Designing a minibinder for a HypC/HybG/HupF family chaperone

The starting design is a 94-residue minibinder that rests its first helix and several strands against its target, a HypC/HybG/HupF family hydrogenase formation chaperone from the Parcubacteria group.

Target sequence: MCLAIPKQVISVKKDSVTVKSSGGRQAVATLEPVKKGDWVLTQNNVIIRKISQKQAKEINSLLRNTK

Starting design: SSNFYRVFRLILKFFELKDEFTLEDGTKVKLYVAHTNKLAKLNGKDKYVTAFAIDAVSNGKPLPAFNLHTSDKPVDDKTLKEVAEEVVKEMKAQ

Computed backbone of the complex, before any changes:
């Protein structure tokens, strides 16, 4: 199982969205309306939820503290 | 690990509890859903997508998972439960 790393929307097209993370850019489908600058969670190359920047920071902080 | 499960629980806040059931072997399953039967274009084709999560416990061991189910037709609740049961069985086999 891949826990979703928070990603940021960098472009929006009719049938696809491009997101960015530390691993680079990725084309994804979306289950919700999104716009450039939004933070999102993805699963299997699909945006499943919009999240706030605060929520993204919280999740990323926990992931960086892996033991 | 605890950080993994903490992240899982944070993400579950974006899901809604859909069903709770117990498998024959006593495994307790909570099925959460974020989206049900949303149309999306995947690999150039329109598919129905259901985004779900499982918070299951087998013999005191948590079995967390996030999954997508894609299909050519909308899934009903019975089919989604069967899909979720198969995911739990797969996790237990690992």

Along the binder's helix, F4 lies on target M1 and L3, V7 on target L3, L62 and L63, and L10 on target E58 and L62. Binder I11 and F14 both reach target L41. From the strands, H35 meets target L31, E32, I48 and R49, F66 covers target M1 and L3, and L68 sits against target Q43, N44 and V46.

Every structure here is predicted, and every outcome is inferred from those predictions, with nothing measured. Each variant is made from the incumbent, the best design so far, and compared with it. Substitutions always refer to the binder.

1. What do V7Q and I11L in the first helix do alongside F15I in the following loop? The variant ranks far worse. Beforehand, V7 touches target L3, L62 and L63, I11 target L41, and F15 target I48; afterwards, the binder cannot be placed reliably. A polar glutamine among leucines is a plausible cause, although the other substitutions may share the blame.

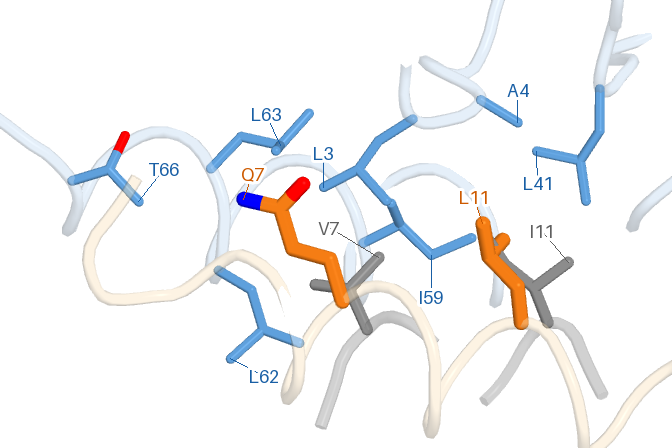
V7Q and I11L near target L3, L41, L62 and L63, with old side chains gray, new ones orange and target residues blue. These views use one predicted model apiece and draw its polar contacts as dashes; the text counts only contacts that most of the models share.

2. How does H35Q, in the second strand, fare on its own? It is predicted to bind better and becomes the incumbent. Glutamine keeps histidine's contact with target L31 and its hydrogen bonds to target E32 and the I48 backbone, while giving up the bond to target R49 and some packing. Elsewhere, binder L10 and I11 gain target I59, and F66 trades target M1 for A4. The flexible amide may satisfy this polar spot while letting the helix settle more snugly.

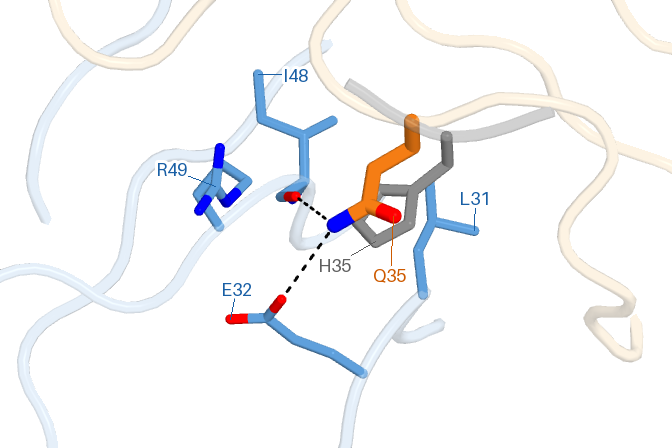
H35Q beside target L31, E32, I48 and R49.

3. What happens when I11W, K38F and V49W add aromatic rings to the helix and strands? The design comes out far behind in the prediction, with no dependable bound arrangement. In the incumbent, I11 fits against target A4 and I59, while binder K38 and V49 lean on target L31. The rings may be too large for these spaces, but their separate effects are unknown.

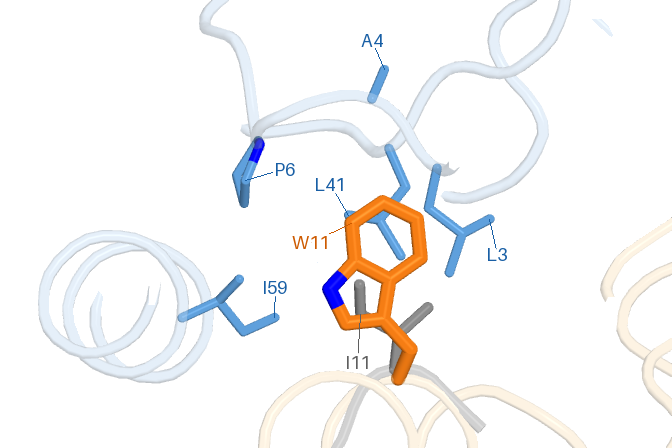
I11W among target L3, A4, L41 and I59.

4. Does Q35E, which turns the amide into an acid, help or hurt? Predicted binding is far worse. Glutamate still touches target L31 and forms a salt bridge with target R49, but the hydrogen bonds to target E32 and the I48 backbone disappear. Glutamine can donate hydrogen bonds and a carboxylate cannot, which suggests that donation matters more here than the new charge pair.

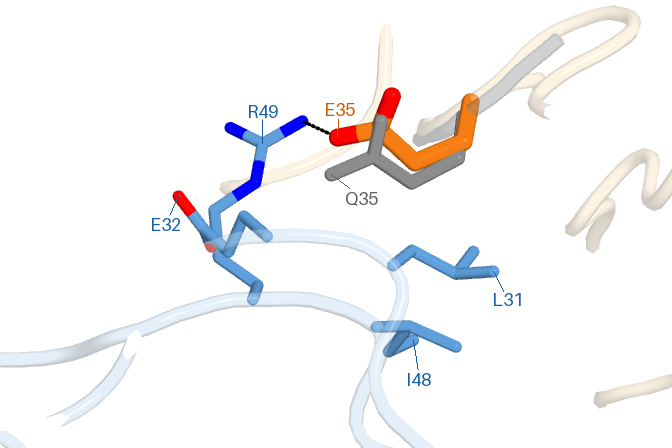
Q35E with target L31, E32, I48 and R49.

5. Where does the combination of L10R, Q35W and A65E rank? It ranks far worse, and its position on the target is uncertain. Binder L10 had rested on target E58 and I59, Q35 had supplied hydrogen bonds, and A65 had only grazed target M1. New charges near nonpolar side chains could be costly, as could a bulky ring in place of the amide.

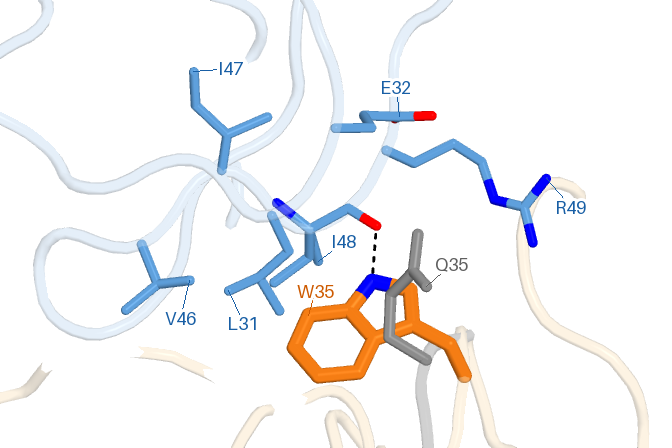
Q35W near target L31, E32, I48 and R49.

6. What follows from K38M in the second strand with F66L and L68T in the fourth? The variant is predicted to bind worse. M38 keeps target L31. L66 retains the backbone hydrogen bond to target Q43, but its packing moves from target L3 and A4 to Q43 and I48. T68 hydrogen-bonds to target N44 and loses target V46. Despite some gains elsewhere, binder I11 loses target I59 and Q35 its bond to target E32. Reduced nonpolar cover at position 68 may contribute, though no substitution is isolated.

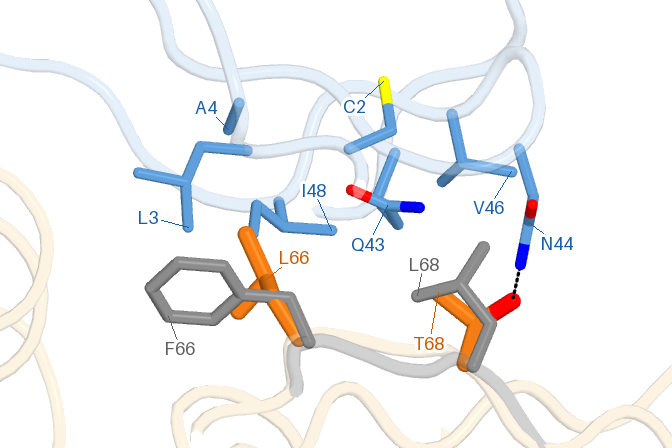
F66L and L68T beside target L3, A4, Q43, N44 and V46.

7. How do Q35I, A65W and L68Y perform together? They come out far behind in the prediction, which yields no trustworthy complex. Isoleucine's side chain cannot make the hydrogen bonds that Q35 offers target E32 and I48. The new rings might also crowd target M1, near binder A65, or the target Q43, N44 and V46 patch under binder L68.

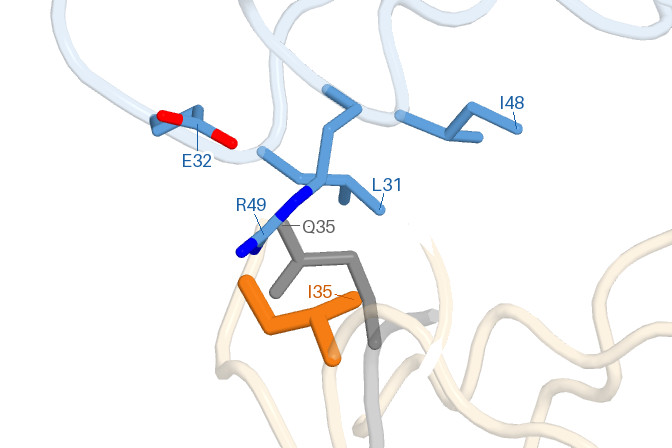
Q35I facing target L31, E32, I48 and R49.

8. What is the effect of N3E and V7I in the helix, combined with F66L? This variant ranks better and takes over as the incumbent. E3 stays against target T66 without asparagine's hydrogen bond to the target N65 backbone. I7 meets the same target leucines as valine, and L66 keeps target L3, A4 and the backbone bond to Q43. Isoleucine may fill its hydrophobic patch more fully, but binder I11 loses target I59, and the contacts do not clearly explain the gain.

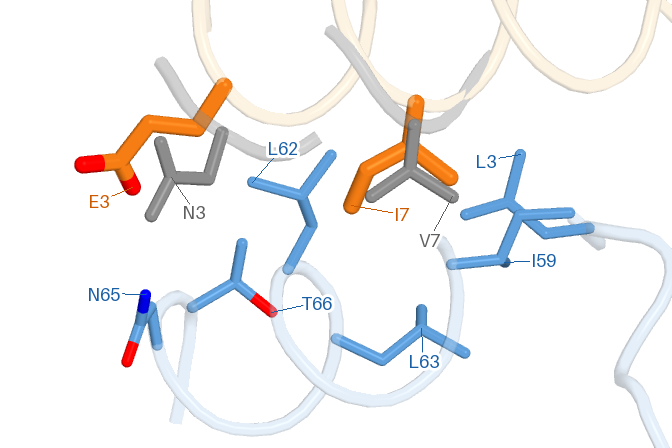
V7I and N3E near target L3, L62, L63, N65 and T66.

9. How does Q35E do when accompanied by D72E in a loop and E86K in the second helix? The result ranks far worse. Binder positions 72 and 86 have no lasting contact with the target before or after. E35 again exchanges its hydrogen bonds for a salt bridge with target R49, and it sits close to the negative charge of target E32. Given the result for Q35E alone, that substitution is the likely cause.

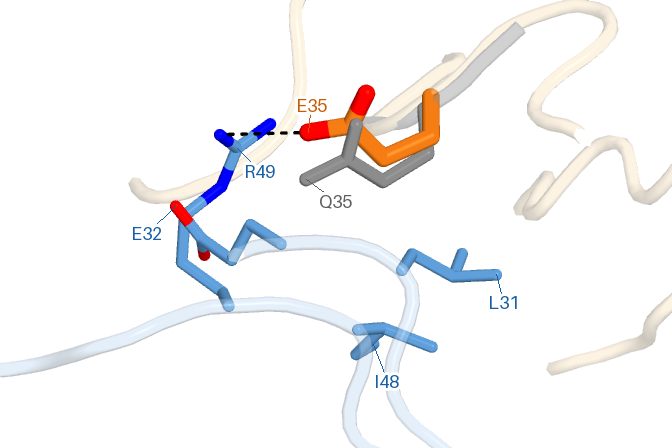
Q35E next to target L31, E32, I48 and R49.

10. What comes of F15S, K38F and L39A? The design is predicted to bind far worse, and no convincing placement emerges. In the incumbent, F15 lies on target I48, K38 lies on target L31, and L39 brushes target T30. Serine and alanine remove hydrophobic bulk that may support the interface or the binder's own fold. K38F again comes with other substitutions, so its part remains unclear.

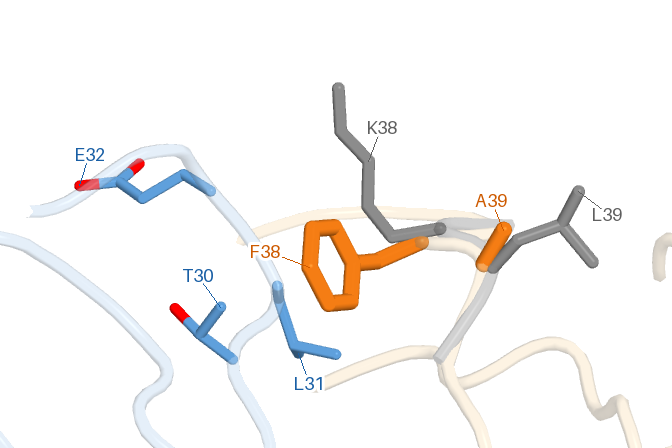
K38F and L39A near target T30, L31 and E32, with the variant laid onto the incumbent's pose.

11. How does the design respond to the smaller side chains of F14L, L66A and L68A? It falls far behind in the prediction and has no reliable docked position. Binder F14 had spanned target L41, I51 and Q55, L66 had covered target L3 and A4, and L68 had met target Q43 and V46. Trimming them all probably leaves too little nonpolar surface buried.

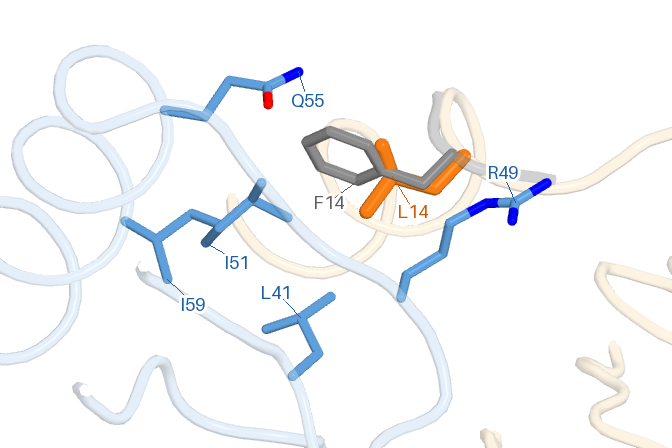
F14L among target L41, R49, I51, Q55 and I59.

12. What does A34D do by placing an acid in the second strand? It ranks worse. Alanine rests against target R49, and aspartate turns that contact into a salt bridge. However, binder F14 loses its backbone hydrogen bond to the same arginine, L10 loses target L62, and F15 loses target I48. Other binder residues pick up contacts with target L62 and I48, yet the charge pair seems not to repay the rearrangement.

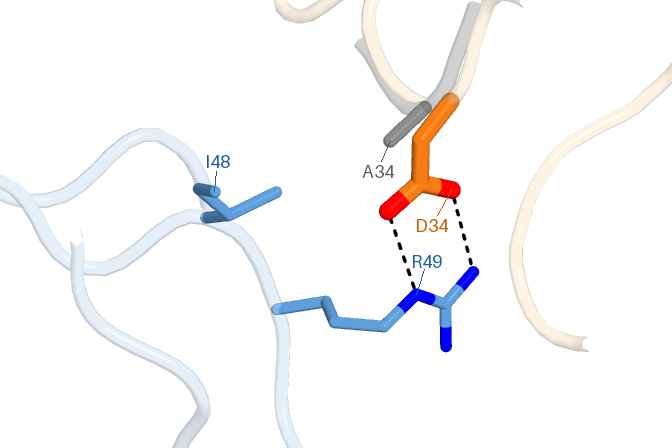
A34D beside target I48 and R49.

13. Further along that strand, how do L39K, A40V and L42Y compare with the incumbent? Their predicted binding is worse. The original residues only skim the target around A29, T30, L31 and V46. V40 remains a glancing contact, while K39 and Y42 make no consistent one. Such small changes at the interface leave the decline largely unexplained.

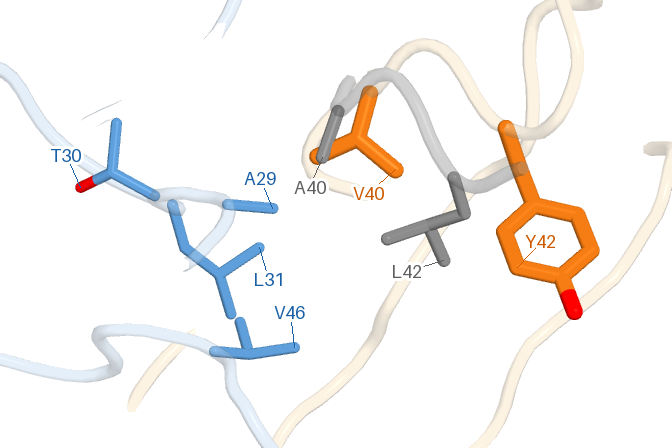
A40V and L42Y near target A29, T30, L31 and V46.

14. What results from F15Y in the loop with L66M and N67L in the fourth strand? The variant comes out ahead in the prediction and is the new incumbent. Y15 only brushes target A4, Q43 and I48, whereas phenylalanine sat against target I48. M66 preserves leucine's contacts, and position 67 stays marginal. The gains appear in the helix, where F8 reaches target L3 and I11 reaches target L41 and I59, although L10 loses target L62. The substitutions may jointly seat the helix better.

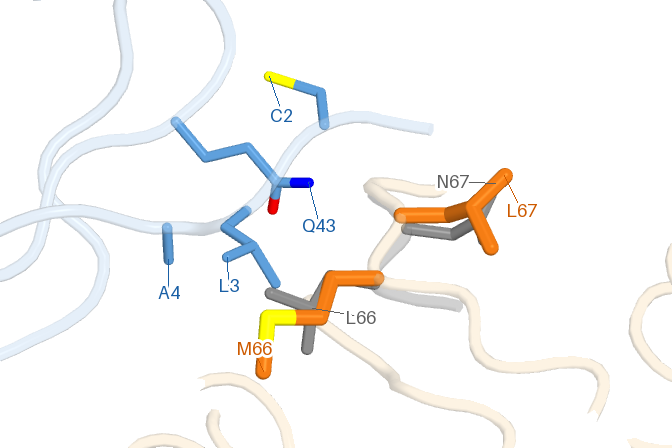
L66M and N67L with target C2, L3, A4 and Q43.

15. Does shortening the acid near the start of the helix with E3D make a difference? The ranking is about the same, so the incumbent keeps E3. Glutamate lightly touches target L62 and T66, while aspartate settles against target T66. This position at the rim of the interface appears to accept either length.

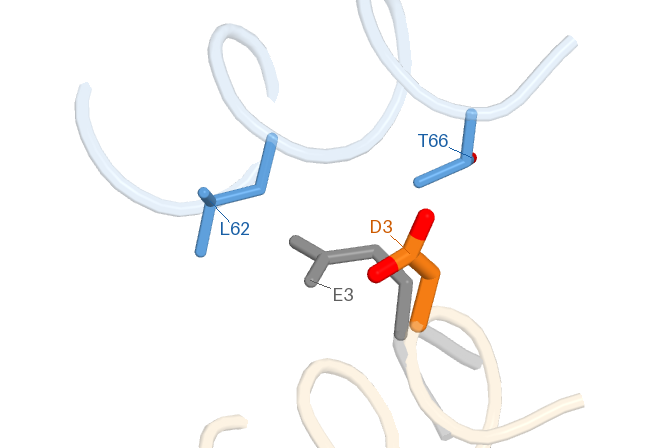
E3D near target L62 and T66.

16. How do Q35V, V49W and M66S fare across the strands? They rank far worse, leaving the binder without a credible position on the target. Valine lacks the amide that bonds to target E32 and I48, tryptophan adds bulk where V49 meets target L31, and serine offers little to cover target L3 and A4. Any of these could contribute.

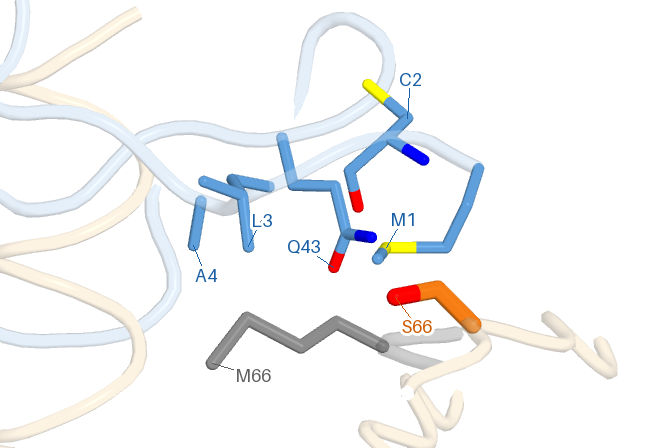
M66S near target M1, L3, A4 and Q43, with the variant laid onto the incumbent's pose.

The best design overall is variant 14, which carries N3E, V7I, F15Y, H35Q, F66M and N67L relative to the start. It ranks far better than the starting design, and its interface is predicted with confidence.

Final design: SSEFYRIFRLILKFYELKDEFTLEDGTKVKLYVAQTNKLAKLNGKDKYVTAFAIDAVSNGKPLPAMLLHTSDKPVDDKTLKEVAEEVVKEMKAQ

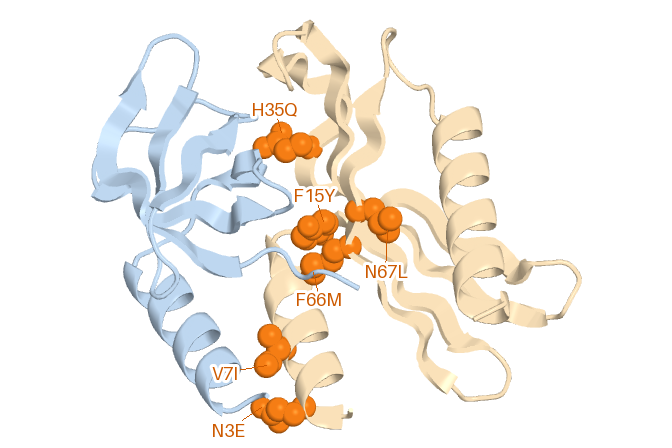
The whole final complex, with the target pale blue, the binder pale orange and side chains that differ from the start as orange spheres.

Against this target, the predictions favor a helix with a continuous hydrophobic face. Binder F4, I7, F8, L10, I11 and F14 cover a surface built around target L3, L41, I59, L62 and L63, and the F14 backbone hydrogen-bonds to target R49.

The clearest single preference is at binder position 35, where glutamine bonds to target E32 and the I48 backbone. It ranks above histidine and far above glutamate. Around it, binder K38 and V49 rest on target L31, and A51 on target I48. In the fourth strand, the favored designs have a sizeable nonpolar residue at position 66 (phenylalanine, leucine or methionine) over target L3 and A4, a backbone hydrogen bond to target Q43, and leucine at position 68.

The predictions argue against acids at binder positions 34 and 35, even when they pair with target R49. With less certainty, because these substitutions come in groups, they also disfavor polar residues in the middle of the helix's contact face, small ones at 66 and 68, nonpolar replacements at 35, and large rings at 11, 38 and 49.